User: A phenylalanine sits on one strand of this target, a Rikenella protein containing a peptidase S24/S26A/S26B/S26C domain. How does a 70-residue minibinder meet it?

Target: MTEKEKLKAYLQYKGISKNRFYTETGFSVGFLDSGRSLGADKVRIIINKFPDLSLEWLIMDEGEMIIEPRPEGVAYDMRPNISHLEEPESPYYVPTRIYTPAAGAADPTRRIPLYDFEAAAGLAPVFDGRTAPTGYLAIPELPRCDGAVKMRGDSMYPLLKAGDIVIYKQVHDCTNIIWGEMYLVSFSYDDEEYTTVKYLNRIEEKPDFARLVSYNAHHAPIEIPLTAIRALAIVKASVRFNTMG

Starting binder: SVETINLDIDIDENGKPSVDYRERDEDGNESEVEVVEATLTYDKDTGLYIIRIKTADGEELEIETPEYNQ

Folding the sequences together gives this model.
């Protein structure tokens, strides 16, 4: 197998869409479908974004495709808990620690749960309450919020950066969209699932559609039917960490 | 009333946080909330980093996260 064929096999095994791969890595659309091998600079980016992918397997055909993630704060515990059925199901069972609030924690009724939506196999399972939180936020001045997630990709760069925590309030009915605002959105497009942060703009001549607009001009706007939206939440806050170092 | 909040937390080489706390109202007006104290601790029993923030008007914020690096 070529290096690109192995990479595609990994993505298929993990249930990672091509679009999610492009979003995570920043590679140009079409990278996976070219007949070209992987350059060393591309390999470095790939293994940093997908730490359970074995470099030895990808490059040297040695060992297993999947390794334990490097201890840099991302852990995938989902494998021991997954009973493989006859069909490949996503192994995105939440690698969730059971959280006990820290001593002196704020009133639980005012706490905003922090989720890992990639470990939960998408945003919809998080919104349906089928996942355990990985952390909490207490921000007294916010209106009621439903949760928080860590930002992925560069759709809203530099307004939001990868690793920013985005705090949201769910929208259950598309008639409640405040057009022009920033949303955390999960949707179907071209038979693939996407989860990202976008501005949702009204299209006057197409009232059953939304225009999804990135702050980052490198991402072209797309138009989707409202029925393609699988999960929607308005962004109410962001938390950015900058480390010196 | 507050429509959105942005927290920008700089953590220096000694692990000391400083916080830029901004609010935006429904009309789009931004204002800065004065922060008088911010601390970062690590709870080894839970594996969580805990950032506590105190504002000049006495509000207390808390962030419990498994990681804070990008």
């Amino acid at each position: 197998m070529t290096e690109k064929e192995k990479l595609k096999a990994y993505l298929q095994y993990k249930g990672i869409s091509k679009n999610r791969f492009y979003t995570e890595t920043g590679f140009s659309v079409g990278f996976l479908d070219s007949g070209r091998s992987l350059g060393a600079d591309k390999v470095r980016i790939i293994i940093n974004k997908f730490p359970d992918l074995s470099l030895e397997w990808l490059i040297m055909d040695e060992g297993e495709m999947i390794i334990e993630p490097r201890p840099e704060g991302v852990a995938y515990d989902m494998r021991p808990n997954i009973s493989h059925l006859e069909e490949p199901e996503s192994p995105y069972y939440v690698p969730t620690r059971i959280y006990t609030p820290a001593a002196g924690a704020a009133d639980p009724t005012r706490r905003i749960p922090l989720y890992d939506f990639e470990a939960a196999a998408g945003l919809a399972p998080v919104f349906d309450g089928r996942t355990a939180p990985t952390g909490y936020l207490a921000i007294p001045e916010l209106p009621r919020c439903d949760g928080a997630v860590k930002m992925r990709g560069d759709s809203m760069y530099p307004l939001l950066k990868a690793g920013d925590i985005v705090i949201y309030k769910q929208v259950h009915d598309c008639t409640n969209i405040i057009w022009g605002e920033m949303y955390l959105v999960s949707f179907s497009y071209d038979d693939e699932e996407y989860t990202t942060v976008k501005y949702l703009n009204r299209i006057e001549e197409k009232p059953d559609f939304a225009r999804l607009v990135s702050y980052n001009a490198h991402h072209a706007p797309i138009e989707i039917p409202l029925t393609a939206i699988r999960a929607l939440a308005i962004v109410k806050a962001s938390v950015r960490f900058n480390t010196m170092g | 009333s507050v429509e959105t909040i942005n927290l920008d937390i700089d953590i220096d080489e000694n692990g000391k946080p400083s916080v830029d706390y901004r609010e935006r109202d429904e009309d789009g007006n931004e204002s800065e909330v004065e922060v008088v104290e911010a601390t970062l601790t690590y709870d080894k029993d839970t594996g969580l980093y805990i950032i506590r923030i105190k504002t000049a008007d006495g509000e207390e914020l808390e962030i419990e996260t498994p990681e804070y690096n990008q």

Reply: That is the target's F241, and the binder's I9, I51 and Y68 rest against it. The binder's first strand pairs with target residues 236–244, and its sixth with Y136 and A138. None of these binders has been made or tested, so structures and binding effects alike are predictions. Each design modifies the template, the best binder so far.

User: Is this binder improved by V2R+N6S+I11G?

Reply: It appears not; predicted binding worsens greatly. The binder's I11 makes backbone hydrogen bonds to the target's N242 and M244, whereas G11 only grazes N242. S6 loses the hydrogen bond to target S238, and R2 finds no lasting partner. Flexible glycine may fray the strand's end, though its effect is not isolated.

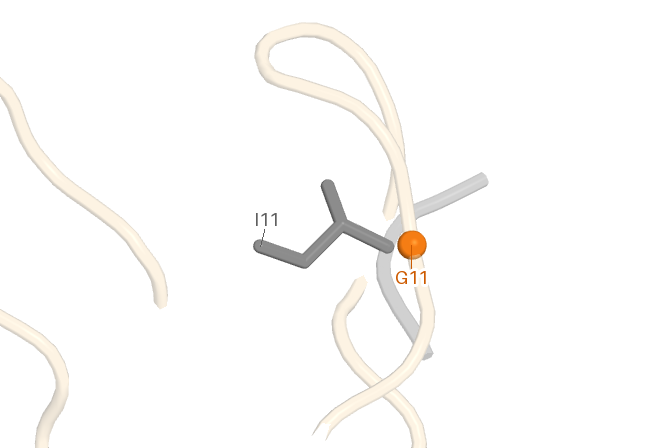
I11G, with no target residue near enough to draw; close-ups show old side chains in gray, new ones in orange and target residues in blue. These views use one predicted model apiece and draw its polar contacts as dashes; some don't hold up in repeat predictions, and the text doesn't count them.

User: Comment on whether N6H+D10A+I11G favours or disfavours binding.

Reply: It disfavours binding in the prediction. H6 keeps the hydrogen bond to the target's S238, but A10 can only pack against target N242, and G11 again loses its backbone pairing. That repeated loss casts suspicion on glycine.

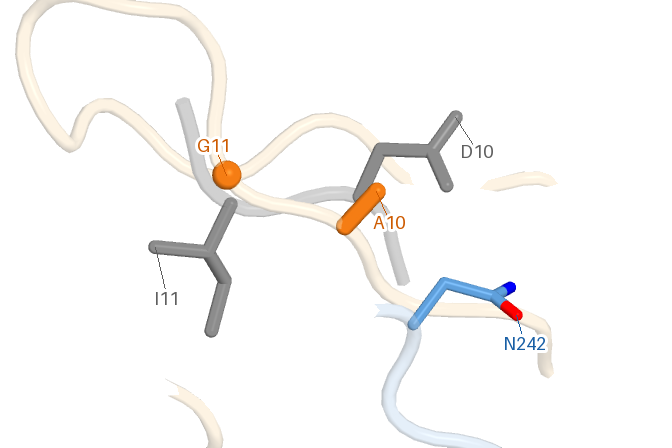
I11G and D10A beside the target's N242.

User: Does I63W+E67N render the binder less effective?

Reply: Yes, much less effective by prediction, with no reliable pose. In the template, I63 nestles against the target's L137 and V239, and E67 forms a salt bridge with target K150. Tryptophan may be too bulky there, and asparagine lacks the charge for that bridge.

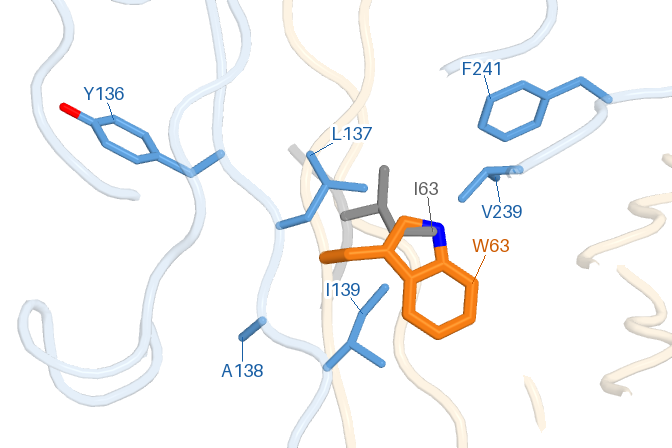
I63W, overlaid on the template's pose, near the target's L137, I139, V239 and F241.

User: Is the binder improved by E60M+I63E?

Reply: It appears not; computed binding worsens sharply, and the placement becomes uncertain. The binder's E60 only brushes the target, so the likelier cause is position 63, where a charge would lie among the target's hydrophobic L137 and V239.

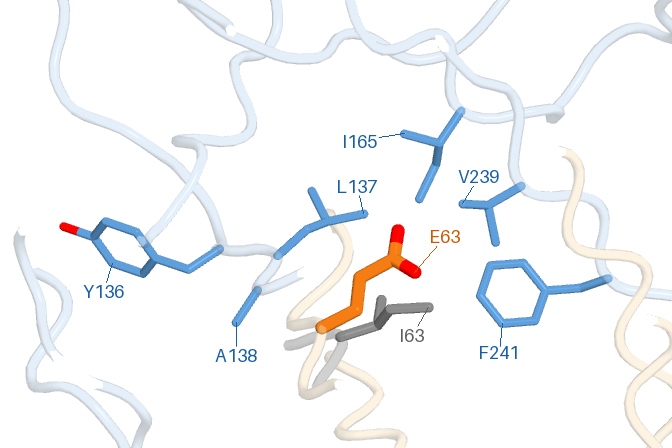
I63E, overlaid on the template's pose, near the target's L137, I165, V239 and F241.

User: Comment on whether T4F+E62V favours or disfavours binding.

Reply: It favours predicted binding, and this design becomes the template. T4 touches just the target's K236, while F4 spreads across M182, V235, K236 and A237, a largely nonpolar surface suited to a ring. V62 keeps the backbone pairing with target A138, and valine suits strands. Either substitution could contribute.

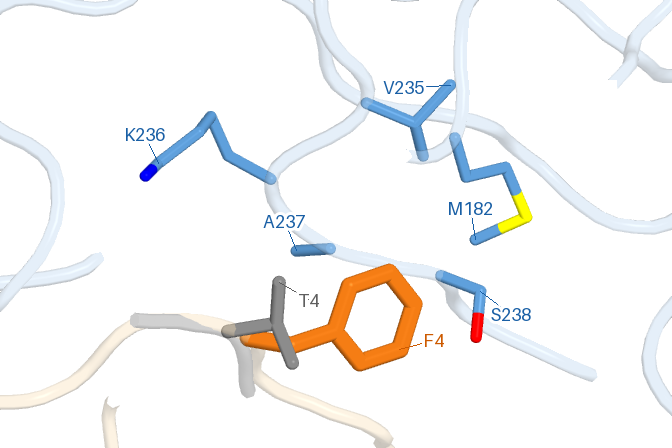
T4F against the target's M182, V235, K236 and A237.

User: Does K44E+E67D+Y68F render the binder less effective?

Reply: No, more effective in the model, so all three carry forward. K44 scarcely reaches the target, but E44 hydrogen-bonds to its S17, K18 and N19. D67 preserves the salt bridge with target K150. F68 stays on the target's F241 and T243, and adds packing on G30 and backbone bonding with D33. The pose shifts too, so the gain cannot be assigned to one substitution.

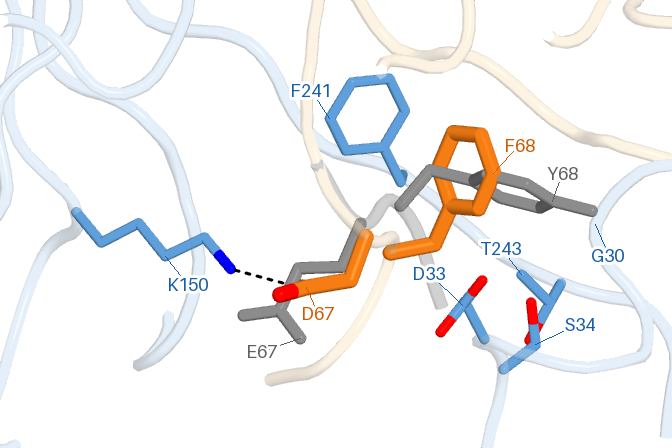
Y68F and E67D with the target's G30, D33, K150, F241 and T243.

User: Is the binder improved by N6T+D12Y+T65V?

Reply: It appears so computationally, making this the new template. Y12 lies against the target's M244, which D12 hardly touches. V65 packs on target F241 as T65 does, but a methyl replaces the hydroxyl, plausibly a better match for that ring. T6 gives up the hydrogen bond to target S238, so that bond seems dispensable.

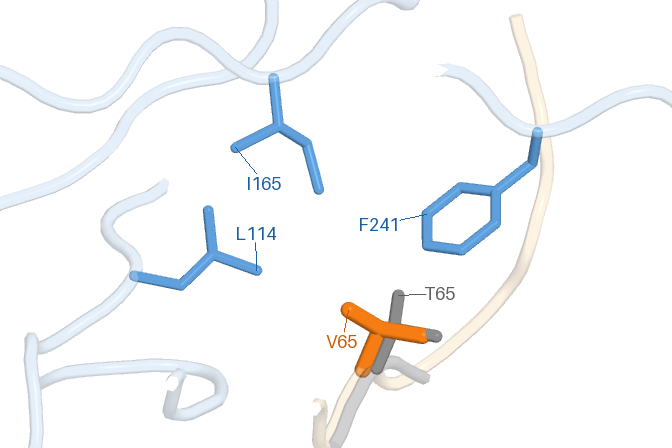
T65V among the target's L114, I165 and F241.

User: Comment on whether I11A+E60D favours or disfavours binding.

Reply: It is predicted to disfavour binding. A11 retains backbone bonding with the target's N242, but loses both the bond to M244 and the packing on F241. D60, like E60, stays marginal. Together with the glycine designs, this suggests that position 11 needs a substantial hydrophobic side chain.

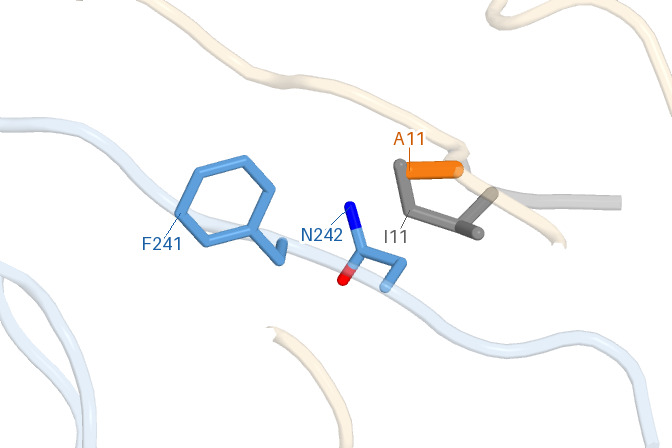
I11A beside the target's F241 and N242.

User: Does T6L+L7Y+I63K render the binder less effective?

Reply: Yes, far less effective in the prediction, which settles on no trustworthy pose. T6 contributes little contact, but the template's L7 pairs with the target's S238 and R240 and packs on V239. Tyrosine may crowd that spot, while K63 would bring a charge against target L137.

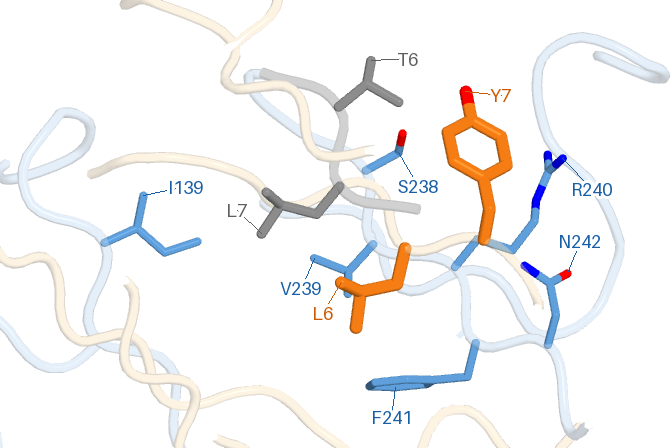
L7Y and T6L, overlaid on the template's pose, along the target's S238, V239, R240 and F241.

User: Is the binder improved by Y12W+E44Q+R52G?

Reply: It appears not; predicted binding hardly changes, and the template stays. W12 covers the target's M244 as Y12 does, so either ring seems to serve. Positions 44 and 52 make no persistent target contact before or after; the earlier hydrogen bonds of E44 are already absent in this template.

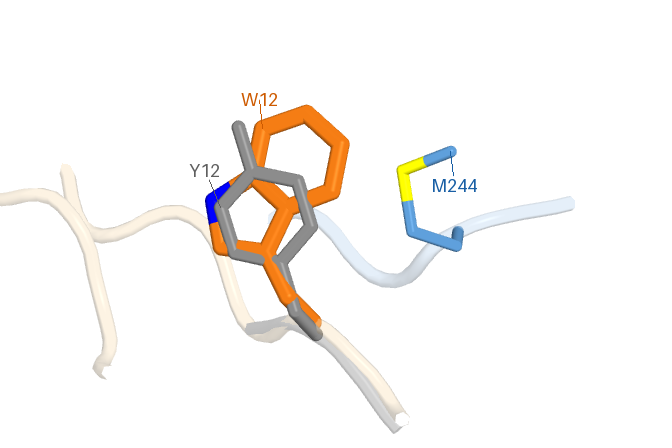
Y12W next to the target's M244.

User: Comment on whether T46I+I51P+V65L favours or disfavours binding.

Reply: It strongly disfavours modelled binding, leaving no dependable pose. T46 has no stable target contact, but the template's I51 and V65 both press on the target's F241. Proline lacks a backbone NH and may break the binder's fifth strand, while leucine may fit less well than valine.

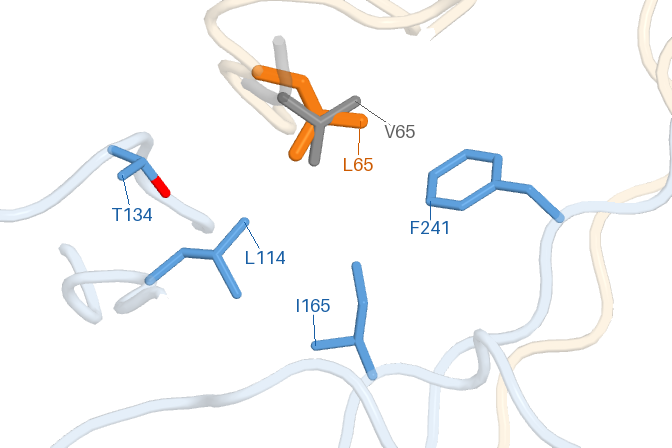
V65L near the target's L114, T134, I165 and F241.

User: Does I9L+T46M+N69Y render the binder less effective?

Reply: Yes, the model makes it much less effective. L9 keeps the backbone pairing with the target's R240 and N242 and the packing on F241, and M46 makes no regular contact. Y69 trades a backbone hydrogen bond to target K150 for packing on T243. The pose moves, but these contacts do not explain so large a drop.

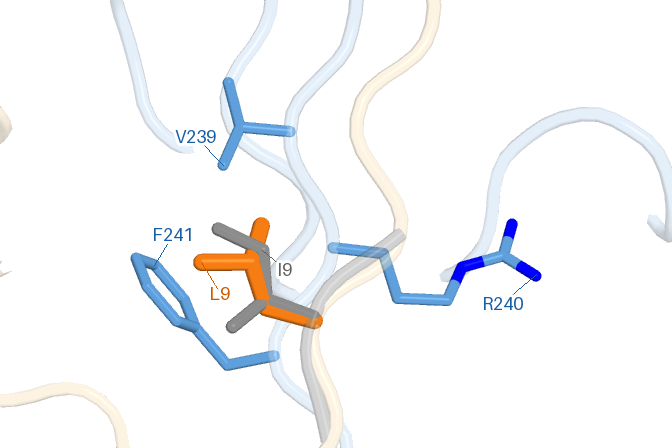
I9L beside the target's V239, R240 and F241.

User: Is the binder improved by F4T+E60I+V62E?

Reply: It appears not; expected binding worsens. T4 touches only the target's K236, losing the ring's contacts with V235 and A237. E62 keeps its backbone pairing, and I60 remains peripheral. This supports a role for F4, although positions 4 and 62 again change together.

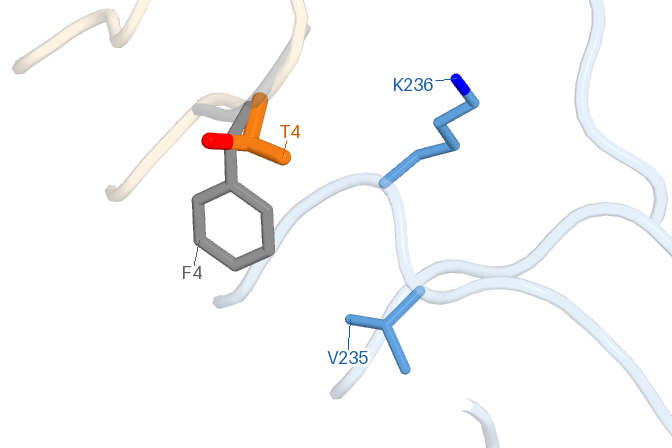
F4T by the target's V235 and K236.

User: Comment on whether I9D+E44Q favours or disfavours binding.

Reply: It heavily disfavours predicted binding, and no convincing complex emerges. Q44 also occurs in a design that matches the template, which points to D9. Aspartate suits strands poorly and would put a charge where I9 packs against the target's F241.

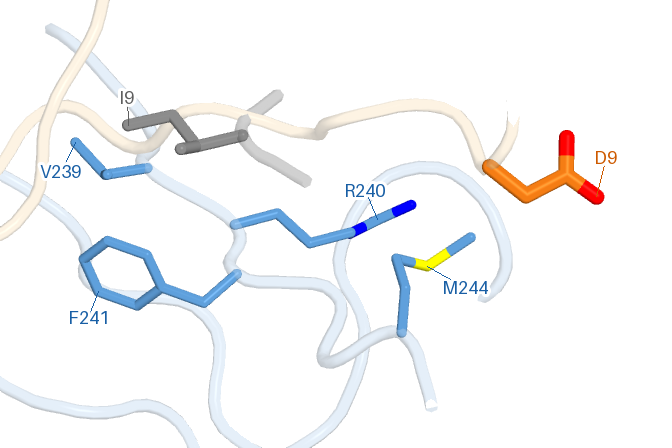
I9D, overlaid on the template's pose, near the target's V239, R240, F241 and M244.

User: Does E3R+R52M+I63L render the binder less effective?

Reply: No; it is predicted to be about equally effective, so the template stands. R3 swaps a salt bridge with the target's K236 for one with E181, while sitting near K236's like charge. M52 stays off the interface. L63 keeps the contact with target L137 and adds I139 and F241, suggesting that this spot accepts a similarly sized hydrophobic residue.

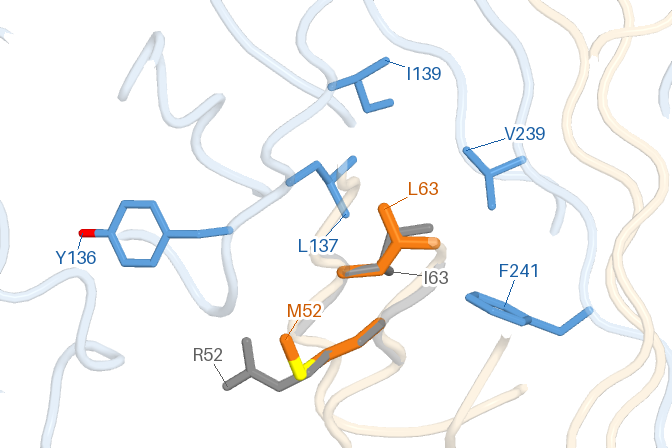
I63L and R52M, with the target's L137, I139, V239 and F241.

User: Which design is best overall, and what does this target want?

Reply: The best carries T4F+N6T+D12Y+K44E+E62V+T65V+E67D+Y68F. Its predicted binding is far better than the starting binder's, and its interface is modelled confidently.

Final binder: SVEFITLDIDIYENGKPSVDYRERDEDGNESEVEVVEATLTYDEDTGLYIIRIKTADGEELVIEVPDFNQ

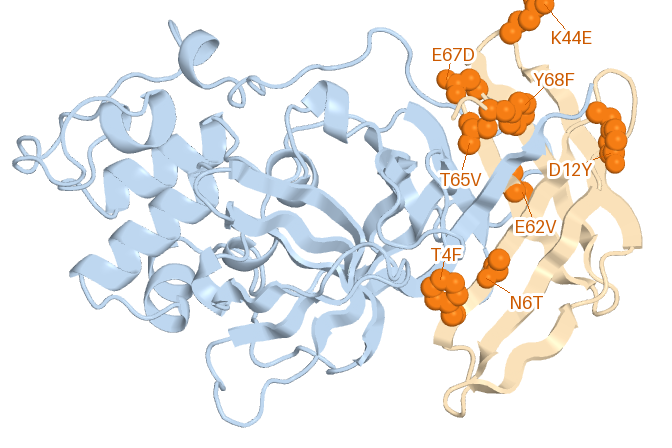
The final complex, with the target pale blue, the binder pale orange and side chains that differ from the start as orange spheres.

The predictions favour a binder whose strands pair with the target's backbone, through binder positions 5, 7, 9 and 11 on one side and 62 and 64 on the other. Between them, the binder's I9, I11, I51, V65 and F68 surround the target's F241 with hydrophobic side chains. Binder L7 covers target V239, and isoleucine or leucine at 63 covers target L137.

At the edges, the predictions favour phenylalanine at binder position 4 over the target's V235–A237, an aromatic ring at 12 against target M244, and an acid at 67 facing target K150. Binder positions 44 and 52 appear tolerant.

They argue against charges at binder positions 9 or 63, very large rings at 7 or 63, glycine or alanine at 11, and proline at 51. Even leucine at 9 or 65 deserves caution. Because substitutions always come in groups here, each preference remains an inference.